Design review of a minibinder against a Belliella AraC/XylS-type protein

The target was the HTH araC/xylS-type domain-containing protein from Belliella.

Target sequence: MNLTVEEIKTKIAEGNWFKNPDLDSLLLAQKLGADEDELIAYIKKETGMHLKEFLNEIRMDLLISLLDKTIIFEKPGYYYKYSGFKSRTPFERHFKAKTGMTVQQYILEIREKNKVCLEF

Starting binder sequence: NNLTPEEQVEIAEAILEEIKRTGKITREQRTFLSDASIRLIEEGEDELAERLKAKVEEVAAAQ

Structure prediction before any mutation:
């Protein structure tokens, strides 16, 4: 594998590939110019994750990075559409597993730290 | 929609002035403002992002 895990993450982020909820191992391998089976094995070896879990981790990381920069908040249940998840329930589950809190709790902590938010 | 980032920020600023005047934000206004902010972050439009942030801070302080 000619790319590191971090280089793969960077390509997925910069190309906005993560936003496609149908991005899977085949499509990712095609975009990277890599063999699908080699990519799957490489990610499992390097991260301990199956590819779907790896992509969901990237989706979460990028959403959290976006939230950390945000001063204009949507309602908590809206954010799955920026994440590449197909629906809210799995998005909310992964978010809580990743951060230890709900999206609403996370937003409240950012609002307390920044003291500048449009409410409603 | 074929708006440039600067055009989007100009519309966002007009929306924020309306919010300042009315004390109310509609769901459509919130979505437009959020989408504009996200676009500026994603496209690396740092100067426009700071401009929009300053306007949001002005409106928030006026509440």

All structures and effects on binding described here came from computational prediction, and none was measured in a laboratory.

The first variant carried S37E, in the binder's second helix, and came out far ahead of the starting design in the prediction. Ser37 had only grazed target Ile72. Glu37 lay against target Thr70, Ile71 and Ile72 and hydrogen-bonded to the backbone of both isoleucines, while binder Ile41 gained contact with target Thr70. The longer side chain probably let a carboxylate reach backbone amides in this target loop. The variant became the baseline.

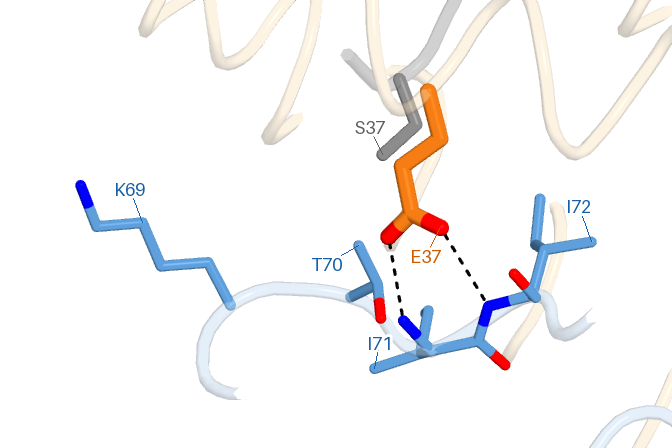
S37E beside target Lys69 to Ile72, with the old side chain in gray, the new one in orange and target residues in blue. Here and below, any dashes link polar atoms that lie close in one sampled model; the text goes by what most predictions agree on, which may be fewer bonds.

E42D, further along the same helix, left predicted binding essentially unchanged. Asp42 kept the salt bridge that Glu42 had made with target Lys19, suggesting that either acid could serve. Binder Arg30 and Thr31 each lost a hydrogen bond, and Ile41 lost touch with target Thr70, at no evident cost. The baseline kept Glu42.

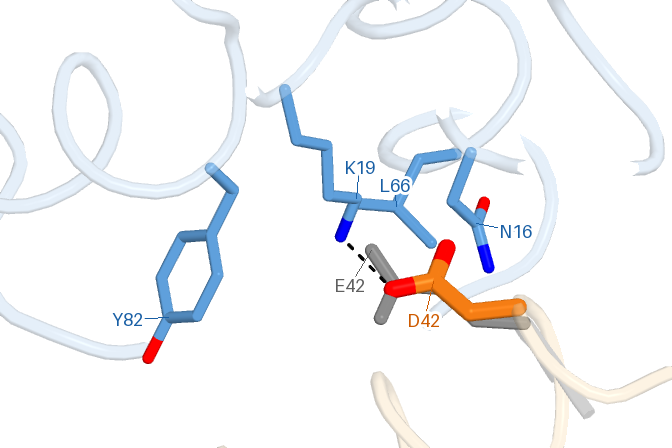
E42D with target Asn16, Lys19, Leu66 and Tyr82.

With Q63Y, at the binder's C-terminus, predicted affinity fell, and the edit was dropped. Neither glutamine nor tyrosine had a stable contact with the target. The backbone hydrogen bond from binder Thr31 to target Glu74 disappeared, but E42D had lost it without penalty, so the contacts did not explain the decline.

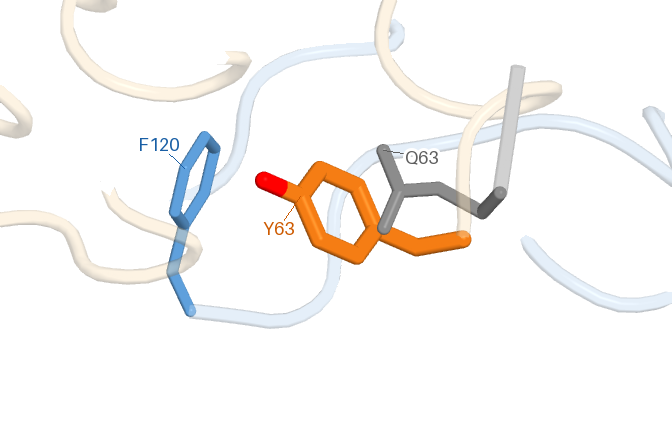
Q63Y shown with target Phe120.

I25W, in the loop before the binder's second helix, came out about level with the baseline and was not kept. Ile25 had rested against target Phe120, and Trp25 reached both Phe120 and Glu119, while binder Thr31 again lost its backbone hydrogen bond. The larger ring apparently fitted without adding any net benefit.

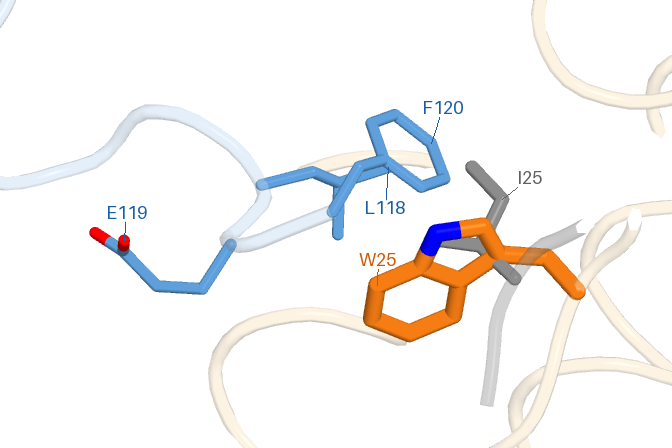
I25W with target Leu118, Glu119 and Phe120.

The second-helix edit I41W reduced predicted binding and was set aside. Ile41 had touched target Leu66, Lys69 and Thr70, whereas Trp41 retained only Lys69. Binder Ile38 also lost target Leu66, although binder Glu42 gained packing against Leu66 and Lys19. The bulky indole may have disturbed the fit of the two isoleucines around that leucine.

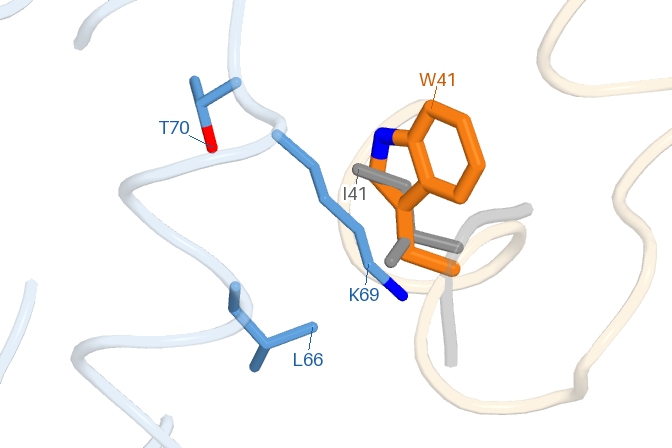
I41W beside target Leu66, Lys69 and Thr70.

Predicted binding was about the same with R27P, near the start of the second helix. Arg27 had sat close to the similarly charged target Lys75, and Pro27 made no lasting contact. Any relief from repulsion was presumably small or offset by the proline. Arg27 stayed.

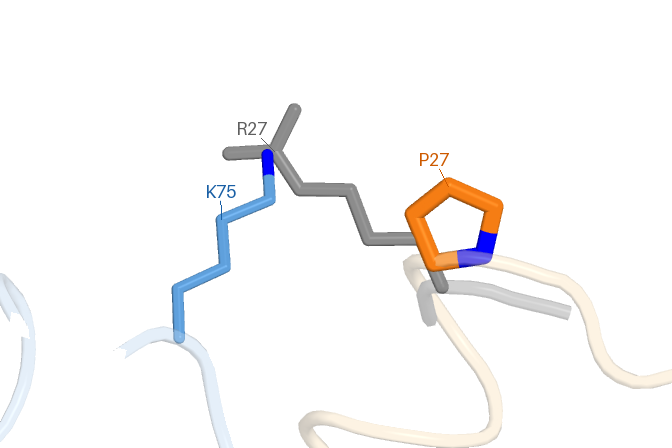
R27P shown with target Lys75.

L33Y, in the middle of the second helix, finished far behind the baseline in the prediction and was discarded. Leu33 had nestled against target Ile72, but with tyrosine the binder could not be placed reliably. A larger ring with a polar hydroxyl may not have fitted this hydrophobic spot.

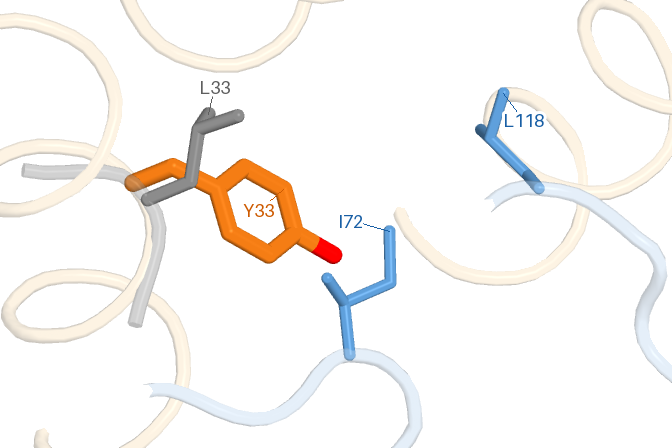
L33Y with target Ile72 and Leu118.

The T31N variant, altered in the same helix, was inferior by the score. Thr31 had hydrogen-bonded to target Glu74 through both backbone and side chain, and had leaned on target Tyr78. Asn31 only brushed those residues, and added packing between binder Ser34 and target Glu74 apparently did not compensate. Polarity alone seemed insufficient here, and Thr31 was retained.

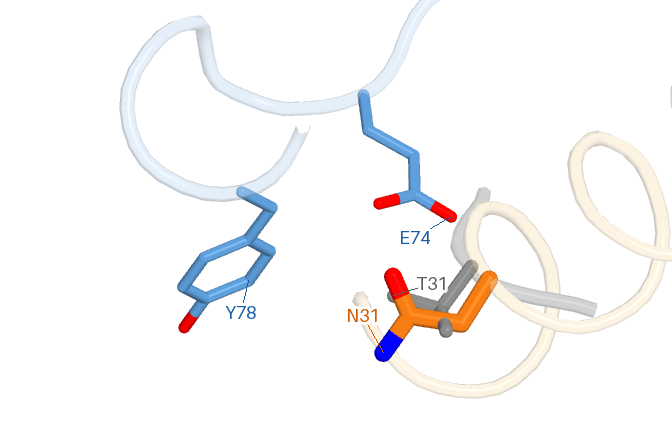
T31N beside target Glu74 and Tyr78.

With E37W in the second helix, predicted affinity fell sharply. Trp37 touched target Ile71 and hydrogen-bonded to the backbone of target Lys69, but glutamate's bonds to the Ile71 and Ile72 backbone were gone, as was the contact between binder Ile41 and target Thr70. An indole can donate a hydrogen bond but cannot replace a carboxylate as an acceptor, which probably mattered. The edit was dropped.

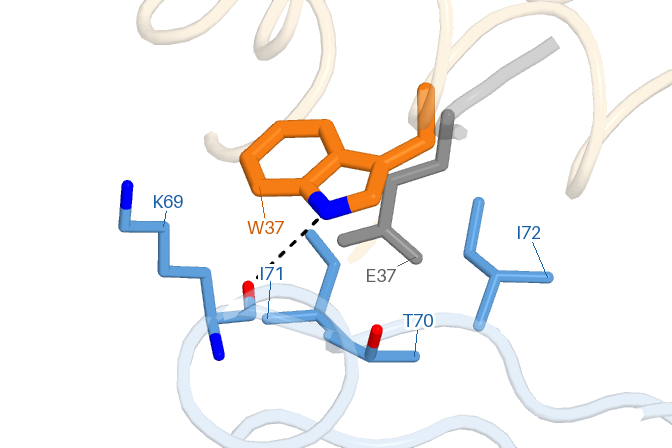
E37W with target Lys69, Thr70, Ile71 and Ile72.

G23I, in the loop after the binder's first helix, greatly reduced predicted binding and was not adopted. Gly23 had made only glancing contact with target Phe120, and the variant had no dependable bound arrangement. Glycine allows backbone angles that isoleucine disfavors, so the loop's shape may have suffered.

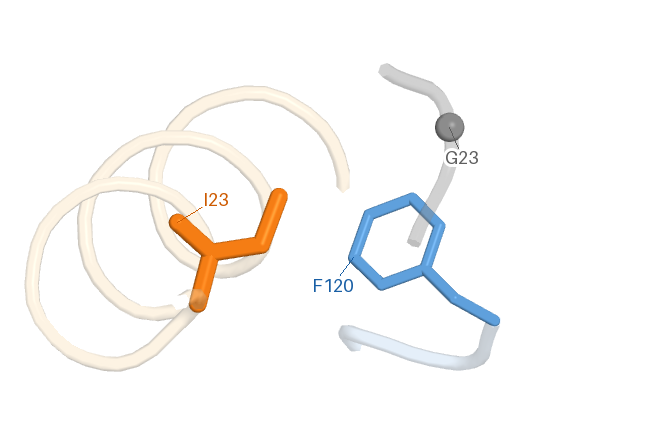
G23I laid onto the earlier design's pose, with target Phe120.

E37R, back in the second helix, came out far behind in the prediction. Where Glu37 had gripped the backbone of target Ile71 and Ile72, arginine left the binder's placement uncertain. Serine, tryptophan and arginine all trailing glutamate suggested a need for both reach and hydrogen-bond acceptors. Glu37 remained.

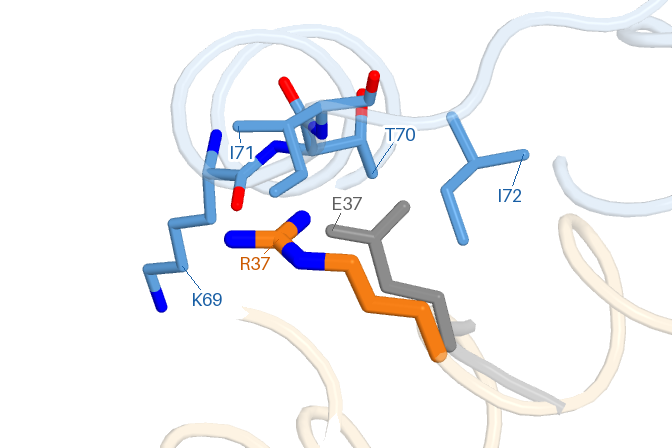
E37R laid onto the earlier design's pose, with target Lys69 to Ile72.

In the third helix, K53V lowered predicted affinity and was rejected. Both lysine and valine touched target Ile71, so the contacts offered no explanation. Valine's weaker preference for helices was one possible cause.

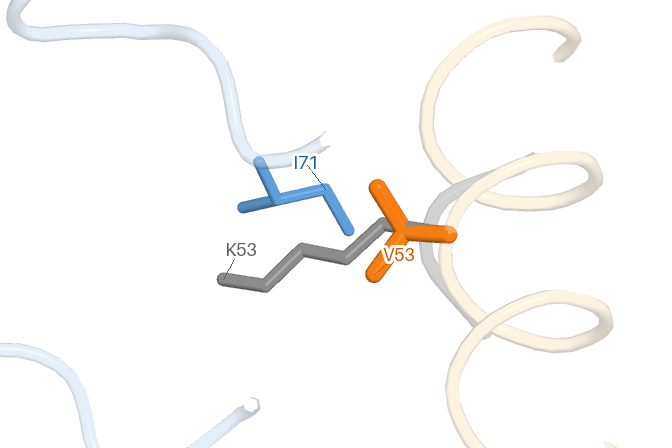
K53V beside target Ile71.

L33I, in the second helix, was far inferior by the score and was dropped. Ile33 met target Ile72 as leucine had, while binder Glu57 lost target Val116 and binder Glu42 gained packing against target Lys19. These shifts hardly accounted for so large a fall. Together with L33Y, the result suggested that leucine's particular shape mattered.

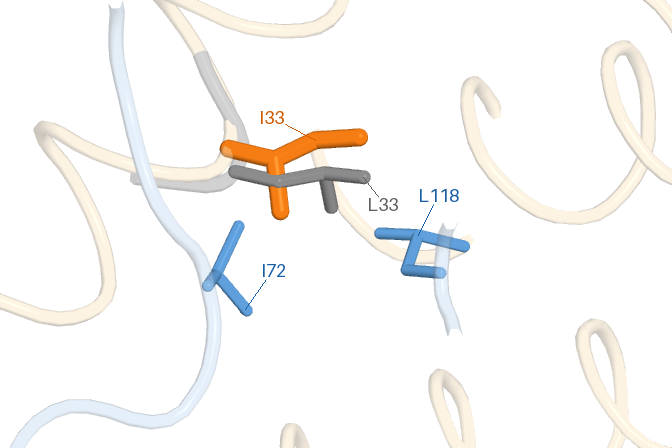
L33I with target Ile72 and Leu118.

The loop edit K24L put the variant behind the baseline in the prediction. Lys24 had just skimmed target Phe120, and Leu24 held no consistent contact, leaving the cause unclear. The lysine was kept.

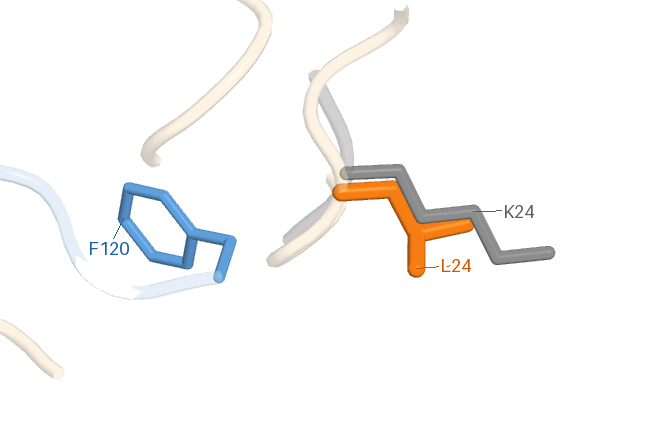
K24L shown with target Phe120.

With E57Y, in the third helix, predicted affinity rose. Glu57 had touched target Val116, and Tyr57 spanned both Val116 and Ile71. An aromatic ring probably suited these nonpolar side chains better than a carboxylate did. The edit joined S37E in the baseline.

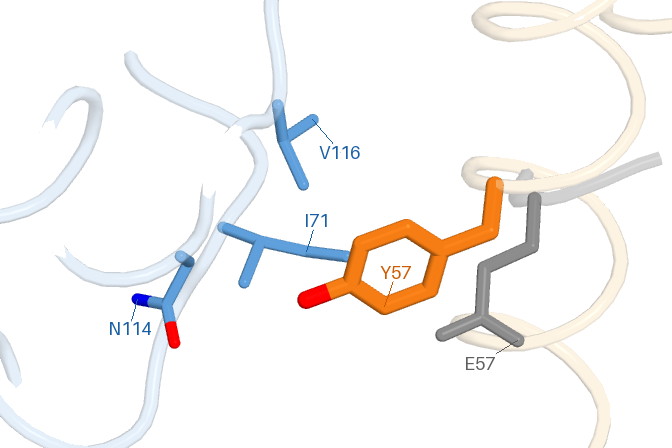
E57Y with target Ile71, Asn114 and Val116.

E42L, in the second helix, improved predicted binding over that new baseline. Leu42 gave up the salt bridge to target Lys19 but settled among target Asn16, Phe18, Lys19, Leu66 and Tyr82, with a backbone hydrogen bond to Asn16. Binder Ser34, Asp35 and Ile38 gained contacts with target Tyr78, while binder Asp35 lost its hydrogen bond to target Tyr82 and binder Leu52 lost target Ile72. Covering this largely nonpolar patch seemed worth more than the charge pair either acid had offered. The edit was carried forward.

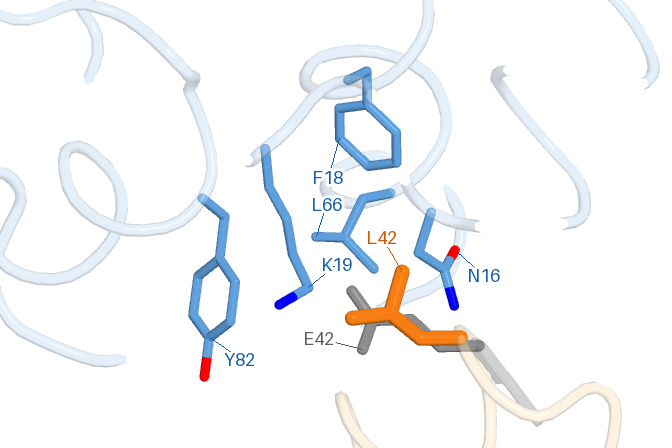
E42L among target Asn16, Phe18, Lys19, Leu66 and Tyr82.

L33Y was tried again on the updated baseline, and predicted binding was greatly reduced. Leu33 had still rested on target Ile72, and the tyrosine variant once more lacked a reliable placement. The edits at binder positions 42 and 57 had apparently made no room for the ring, so leucine stayed.

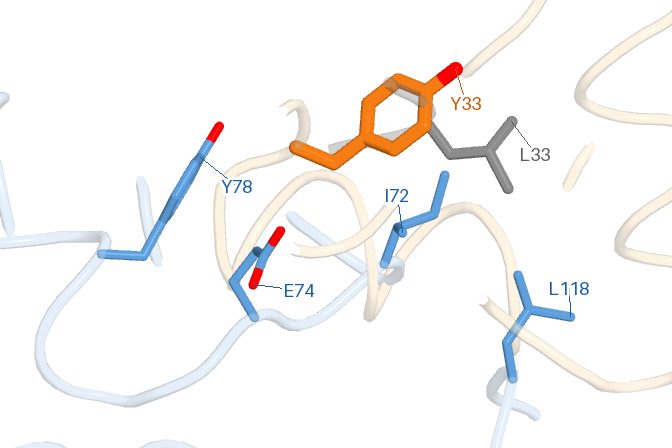
L33Y laid onto the earlier design's pose, with target Ile72, Glu74, Tyr78 and Leu118.

The best design combined S37E, E42L and E57Y. It came out far ahead of the start in the prediction, with a confidently modelled interface.

Final binder sequence: NNLTPEEQVEIAEAILEEIKRTGKITREQRTFLSDAEIRLILEGEDELAERLKAKVYEVAAAQ

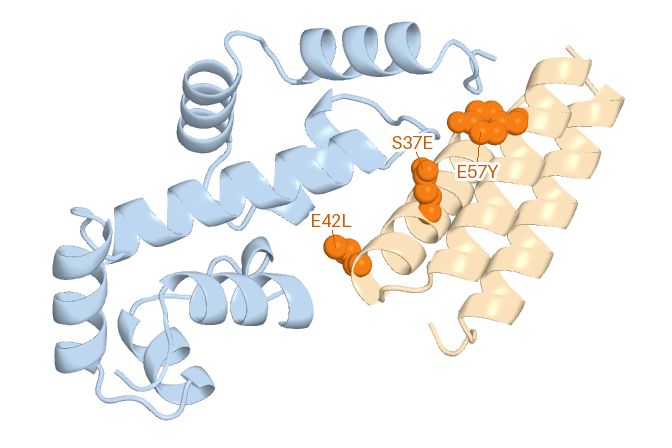
The whole final complex, with the target in pale blue, the binder in pale orange and side chains that differ from the start as orange spheres.

Above all, the predictions favored a binder that engaged the target loop from Thr70 to Glu74. On the binder, that meant glutamate at 37 to bond with the loop's backbone, leucine at 33 against target Ile72, and threonine at 31 to bond with target Glu74. Around this core they favored nonpolar packing: binder Ile38 and Ile41 on target Leu66, leucine at 42 in the patch by target Phe18 and Tyr82, and tyrosine at 57 across target Ile71 and Val116.

The predictions weighed most heavily against tryptophan or arginine at binder position 37, tyrosine or isoleucine at 33, and isoleucine in place of Gly23. They also disfavored I41W, T31N, K53V, K24L and Q63Y, while I25W, R27P and E42D made little difference. Added bulk alone was no guide: the favored edits gave side chains whose reach and chemistry matched the part of the target they faced.